# Editing a minibinder against an archaeal DUF3194 protein

The binder covered both edges of the target's β-sheet and parts of the helices beside them. The target was a DUF3194 domain-containing protein from unclassified Candidatus Bathyarchaeota, and the binder was a 73-residue miniprotein. All structures and binding outcomes described here were computed, and none was measured experimentally.

Target sequence: MGEVVIGLPELSDEQVMEVIKAGEEAARAYVLSKVPAKKIYDMGISIQVEGTKPLTVTVDVELRLASSARVDPDELAREAAKKAMETVGEKLRELALGGRGN

Starting binder: SRRYTLTVYRARREPESEEEEEEIRGGDEIVRSRIIATVLDGLITITESSTERIPAEEFPDEPYYYYFEIRRQ

The predicted pose of the binder on its target:
């Protein structure tokens, strides 16, 4: 019996980039929703996807904030990484379900 | 198997004074949070979640850049 496998061989390069970009945008938007841009000295967001069954996703969020930002940078980075991961998962499901219709 | 990587660094804000420049380069650490997960049939299972601090001087003092990479092996 076949099953739907969400992985790289079933997605075009363009679709994978769409998913990754959406994840990056979600993490970036989350950080900016909590901290003014002028208080962010460094922000790097890295998303890697690899494999086919299962698909492995790695999200890194790197932040350096002004002390005056009055937010816990550990918690913010962790929450932003989680937001990116959630968005990647949502997009992957949408692409798999969208291919079958609704 | 293929591997896709996107890394986006936001352009660093330019410091407006010597005091601010010192704060950016030498005062604070970079916080790195990493989450690794597997995805199968739309189910996400987190296999690693960690946060660490990295001295800011370990990062390049370079303009930000992007890259995308596909590997088949």

The binder's first strand paired with target residues M43 to V49, and its second with target L55 to L63. Each design was made from the current lead, initially the starting binder, and compared with it. All edited residues belong to the binder.

## 1. I24M + R25Q

Helix residue I24 lay against target Y41 and R64, and loop residue R25 grazed R64. The pair of edits was predicted to be harmless, and the current lead stood. M24 kept only the Y41 contact and Q25 had no stable partner, suggesting that the lost contacts mattered little.

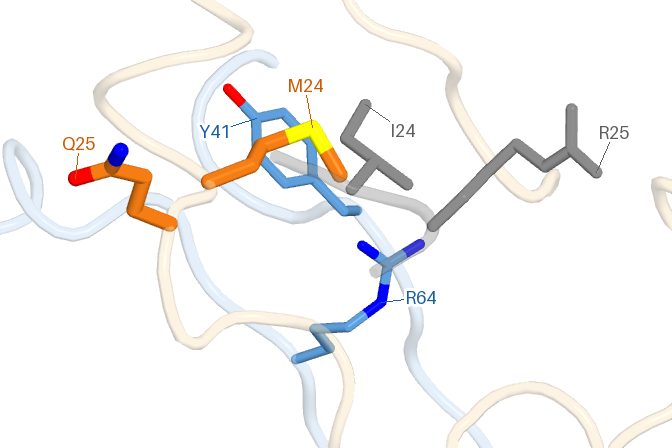
I24M + R25Q near target Y41 and R64, with the old binder overlaid on the new pose, old side chains gray, new ones orange and target residues blue. Each close-up shows one of several predicted models, with close polar atoms joined by dashes; the discussion ignores those that don't recur across predictions.

## 2. I30V + V39M

On the second strand, I30 touched target E62, L63 and R64, while V39 paired with target L55 and touched L92. The edits were predicted to be tolerated but were not retained. V30 kept the same partners, and M39 additionally reached target V57 and G89. There appeared to be room for a longer nonpolar side chain, though the pair gained nothing.

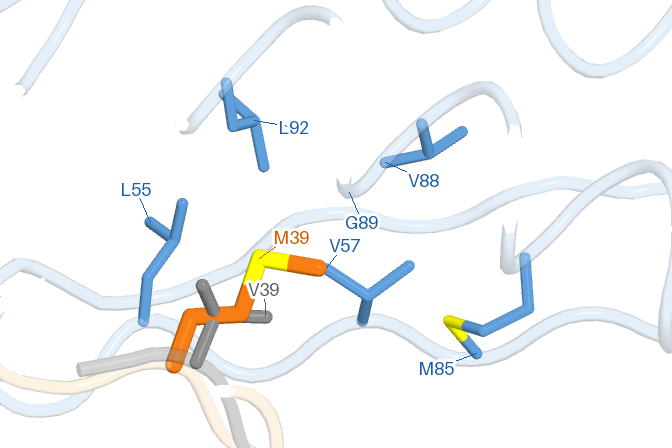
V39M among target L55, V57, G89 and L92.

## 3. R10Y

First-strand R10 contacted target A37 and M43 and hydrogen-bonded to the backbones of target I40 and M43. Tyrosine was predicted to be harmless, leaving the current lead unchanged. It kept the M43 pairing and hydrogen-bonded to target E24 and R28, apparently trading one set of contacts for a comparable one.

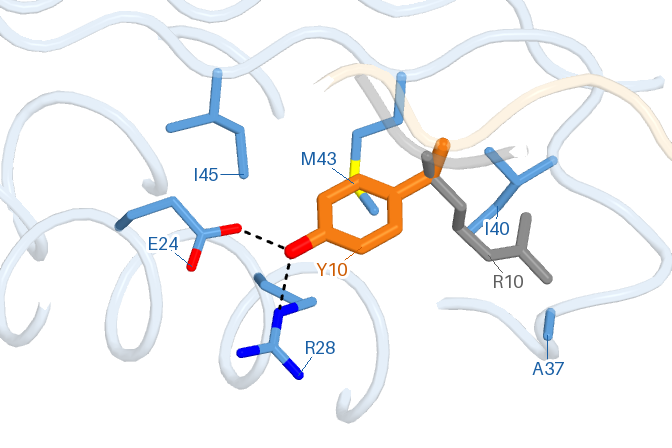
R10Y with target E24, R28, A37, I40 and M43.

## 4. L6E

L6, also on the first strand, rested against target I20 and K21 and paired with target I47. The edit was predicted to be tolerated and was not kept. E6 gave up those contacts for a hydrogen bond to target S46, while binder Y9 gained contacts with target E24, R28 and I45. The strand seemed to have shifted, which may have offset the loss of leucine.

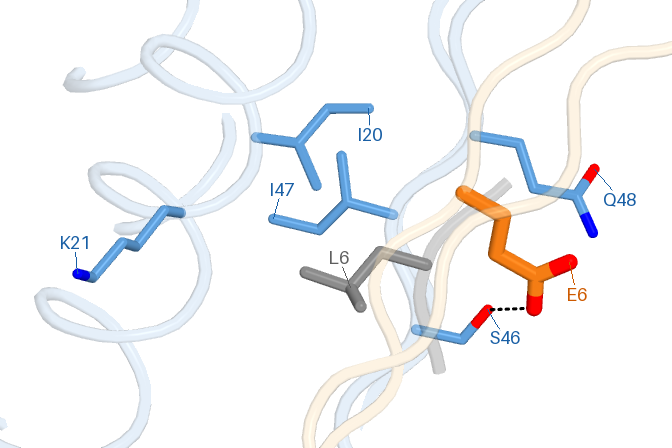
L6E with target I20, K21, S46 and I47.

## 5. S33F

Second-strand S33 paired with target V61 and touched helix residue A77. Phenylalanine was predicted to be neutral, so the current lead remained. The ring extended to target R78 and A81, but binder T51 lost contact with target D74, possibly cancelling any benefit.

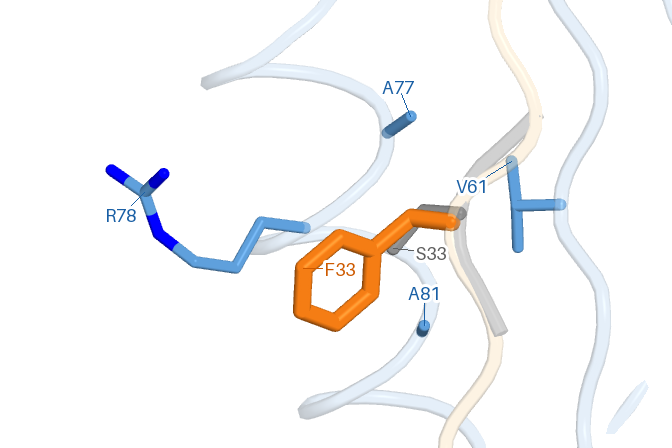
S33F beside target V61, A77, R78 and A81.

## 6. R10M + D41W

R10 contacted target A37, I40 and M43, and loop residue D41 sat near the like-charged target E3. Together the edits were predicted to be severely damaging and were discarded. The binder could not be placed reliably, so no contacts explained the result. Design 3 had shown that arginine was replaceable at position 10, but neither of these edits was tested alone.

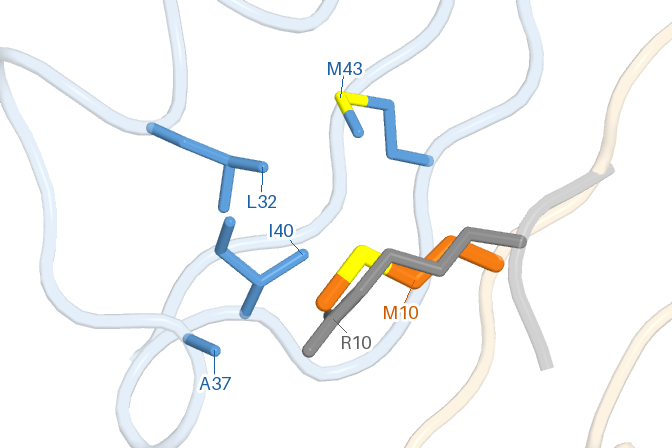
R10M with target L32, A37, I40 and M43.

## 7. E29R + S33M

E29, at the start of the second strand, brushed target R64, and S33 contacted target V61 and A77. This combination was predicted to be harmless and was not carried forward. R29 only skimmed target L63 and R64, while M33 added target R78. As in design 5, extra bulk at position 33 fitted, but binder T51 lost target D74.

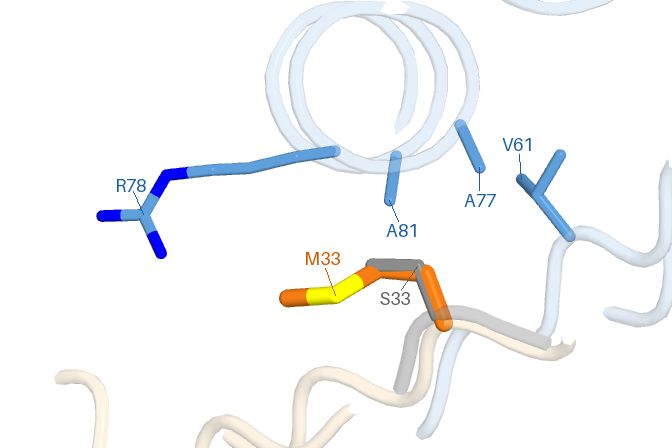
S33M beside target V61, A77, R78 and A81.

## 8. R34K + I35Q

On the second strand, R34 touched target T58 and formed a salt bridge with target D60, while I35 lay against target A81, K82 and M85. The edits were predicted to be harmful and were dropped. K34 lost the salt bridge despite its positive charge. Q35 still paired with target V59 but touched only A81 on the helix, as might be expected of a polar group on a largely nonpolar patch. Either loss could have been responsible.

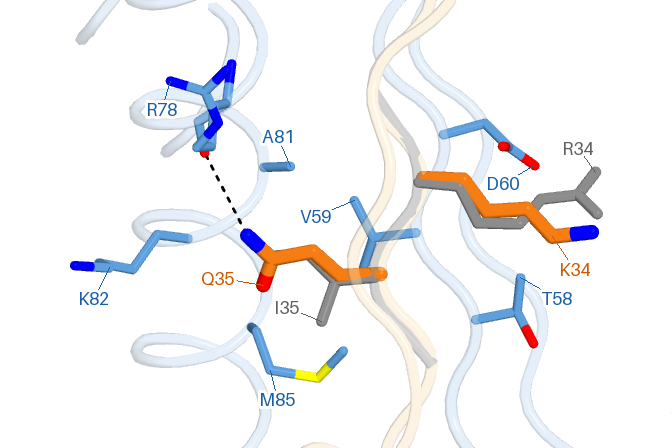
R34K + I35Q with target T58, D60, A81, K82 and M85.

## 9. R25Q

Loop residue R25, which made only glancing contact with target R64, was now edited alone. Glutamine was predicted to be tolerated, and the current lead stayed. Q25 formed a backbone hydrogen bond with target L65 and touched A66 and S67. Binder R10 lost its pairing with target M43, however, which may have balanced the gain.

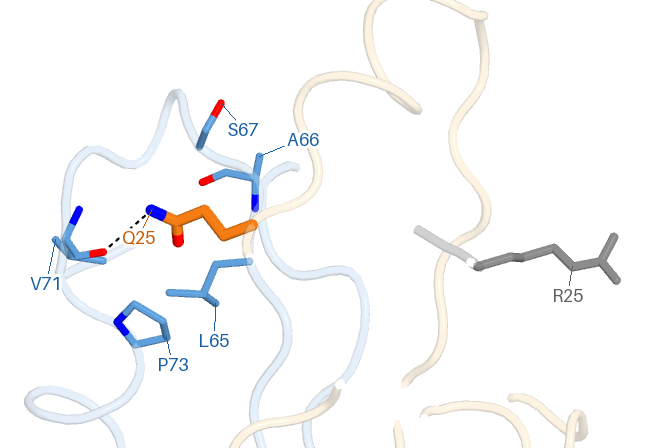
R25Q near target L65, A66 and S67, with the old binder overlaid on the new pose.

## 10. G27Q

G27, in the loop before the second strand, had no persistent contact with the target. Glutamine was predicted to be advantageous, and this design became the current lead. The Q27 backbone hydrogen-bonded to target R64. Farther away, binder Y9 paired with target I45 and touched M43, and binder R10 formed a salt bridge with target E62. Replacing a flexible glycine may have steadied the loop, although the shifted first strand could also account for the gain.

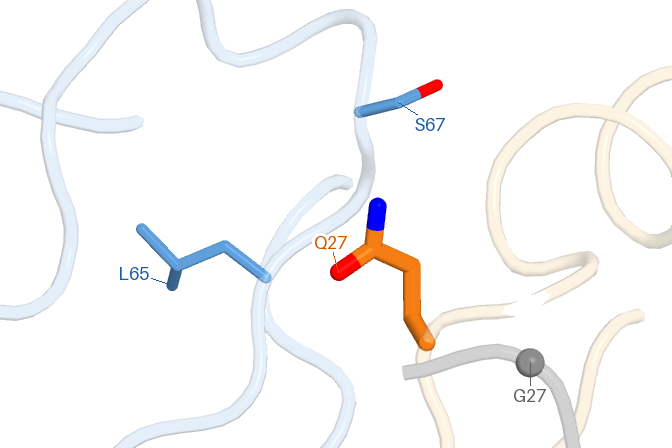
G27Q near target L65 and S67.

## 11. Y9F

In the current lead, Y9 lay against target E24, R28 and M43 and paired with target I45. Removing its hydroxyl was predicted to be harmless, and the edit was not kept. F9 preserved all of these contacts, implying that the hydroxyl contributed little.

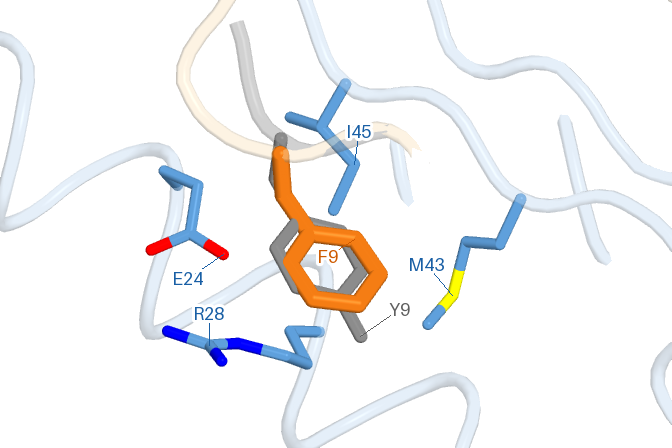
Y9F with target E24, R28, M43 and I45.

## 12. R34N

R34 contacted target T58 and formed a salt bridge with target D60. Asparagine was predicted to be damaging and was rejected. N34 hydrogen-bonded to D60 but no longer reached T58, and binder R32 took up a salt bridge with D60. Binder Y9 and R10 also lost the contacts gained in design 10. Together with design 8, this suggested that arginine's reach and charged head suited the site.

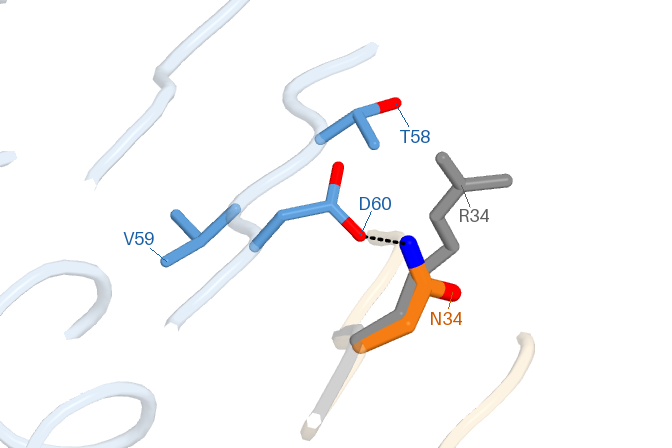
R34N opposite target T58, V59 and D60.

## 13. T5V + Y9L

First-strand T5 lightly touched target I47 and Q48, and Y9 covered target E24, R28 and M43. The edits were predicted to be tolerated, without displacing the current lead. V5 made only faint contacts, now including target I20 and V49. L9 kept E24 and the backbone pairing with target I45, so an aromatic ring seemed dispensable, at least alongside V5.

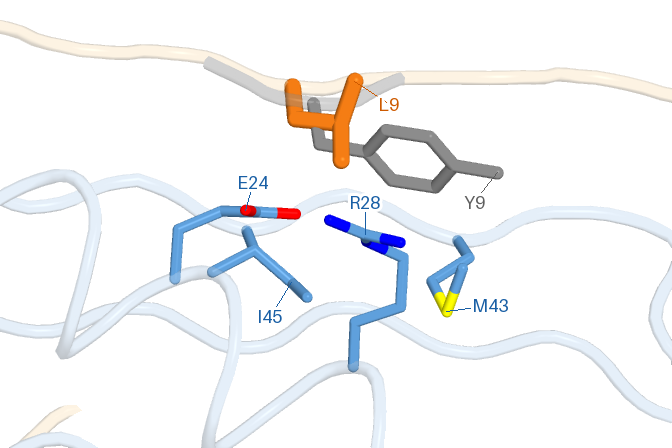
Y9L with target E24, R28, M43 and I45.

## 14. F68Y

F68, on the fourth strand, rested on target M17. Tyrosine was predicted to be neutral and was not adopted. Its ring kept the same contact, and the hydroxyl found no partner. Binder R10 lost its salt bridge with target E62 at no evident cost.

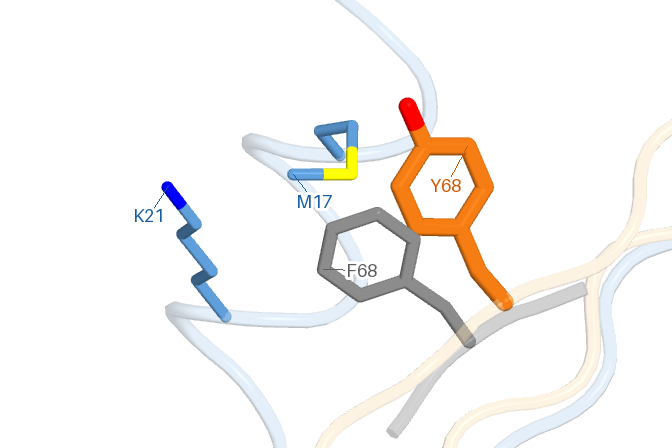
F68Y near target M17 and K21.

## 15. R12E

First-strand R12 formed a salt bridge with target D42 but also lay near the positive target R64. The charge reversal was predicted to be harmful and was discarded. E12 paired with target Y41 but placed a negative charge beside D42, and binder Y9 and R10 again lost their design 10 contacts. Attraction to D42 probably outweighed any repulsion from R64.

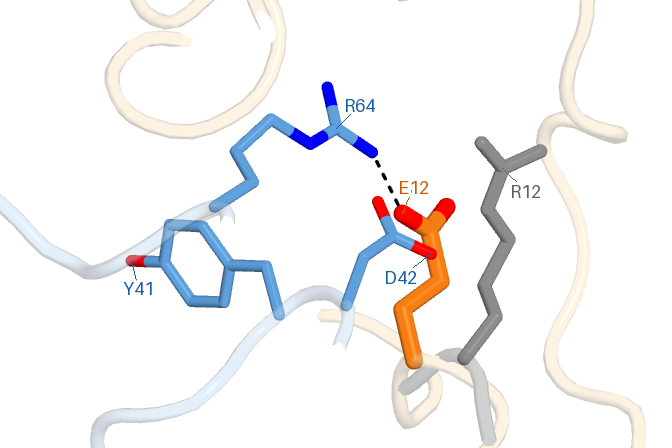
R12E with target Y41, D42 and R64.

## 16. S33T

In the current lead, S33 paired with target V61 and touched A77 and R78. Threonine was predicted to be harmless but was not retained. It kept the same partners, while binder T51 again lost target D74. The position seemed largely indifferent to side-chain size.

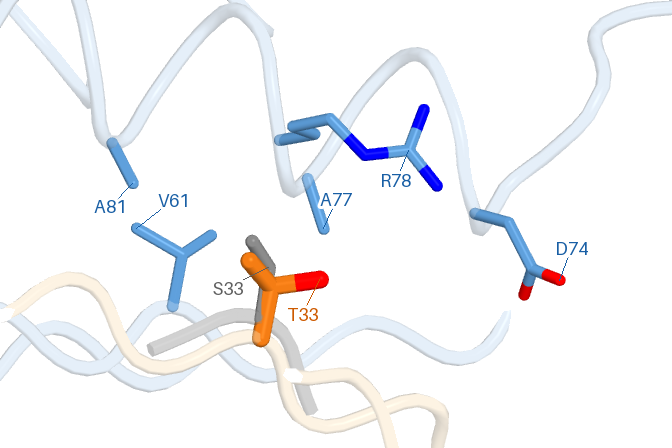
S33T among target V61, D74, A77, R78 and A81.

## 17. I24M

Helix residue I24 now touched only target Y41. Methionine was predicted to be tolerated, and the current lead held. M24 added contact with target R64, while binder E23 lost a salt bridge with target K39 and gained hydrogen bonds to target Y41 and S67. These exchanges apparently evened out.

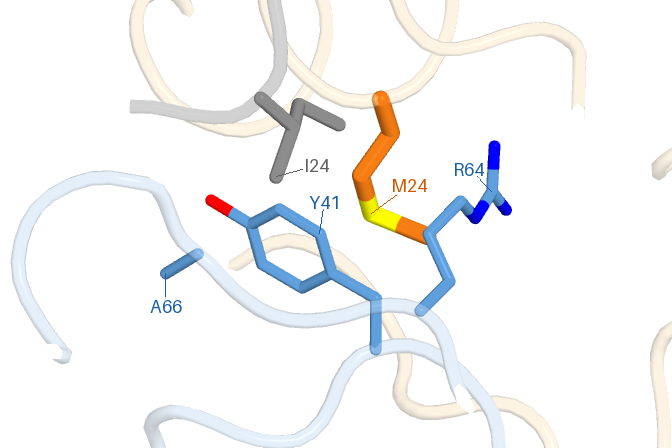
I24M near target Y41, R64 and A66.

## 18. L6E + T7L

In the current lead, L6 only grazed target I20, S46 and I47, and T7 only grazed target I45 and S46. The pair was predicted to be strongly advantageous and became the current lead. L7 settled against target I20, K21 and E24 and paired with target I47, the role L6 had originally filled. E6 lay against target Q48, binder R3 paired with target G51, and binder T5 reached target V16.

Side chains alternate faces along a strand, so the edits probably matched the shifted pairing, turning leucine toward the helix and glutamate toward the polar face. L6E alone had been neutral in the starting binder, but neither edit was isolated in this background.

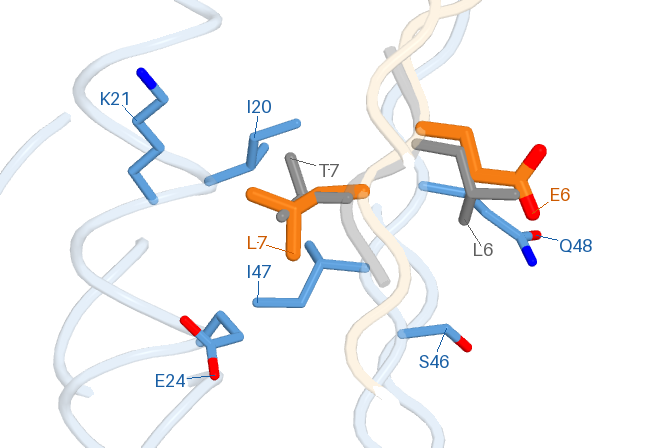
L6E + T7L with target I20, K21, E24, S46, I47 and Q48.

## 19. T38V

Second-strand T38 touched target P54. Valine was predicted to be harmful and was not kept. V38 still touched P54, and the only contact lost was a distant one between binder V8 and target S46. The contacts did not explain the decline.

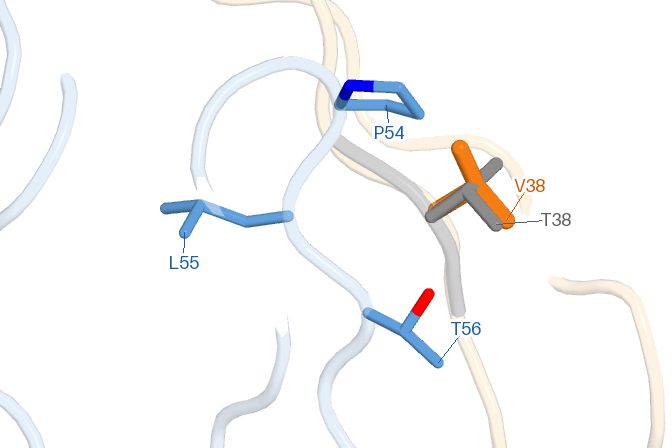
T38V beside target P54, L55 and T56.

## What the predictions favored

The best design was design 18, carrying L6E + T7L + G27Q. It was predicted to bind far better than the starting binder, with a confidently modelled interface.

Final binder: SRRYTELVYRARREPESEEEEEEIRGQDEIVRSRIIATVLDGLITITESSTERIPAEEFPDEPYYYYFEIRRQ

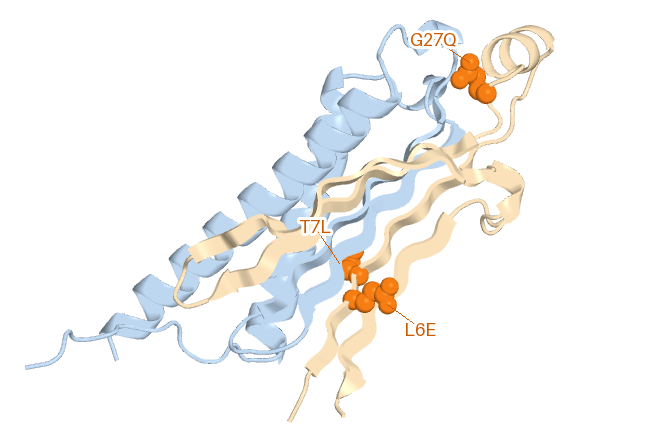
The final complex, with the target pale blue, the binder pale orange and side chains that differ from the start as orange spheres.

The predictions favored backbone pairing along both edges of the target's sheet, with side chains suited to the face they pointed toward. On the first strand, this meant leucine at binder position 7 against target I20 and K21, alongside a polar residue at position 6 by target Q48. Position 9 accepted aromatic or aliphatic side chains near target E24. On the second strand, nonpolar binder I35, A37 and V39 covered the helix bearing target A81, M85 and L92.

Arginine was preferred at binder positions 12 and 34, opposite target D42 and D60, as were glutamine over glycine at 27 and threonine over valine at 38. Added bulk at positions 24, 33 and 39 brought no predicted benefit. The predictions argued against an acidic residue beside target D42, shorter replacements for binder R34, and the combinations R34K + I35Q and, above all, R10M + D41W.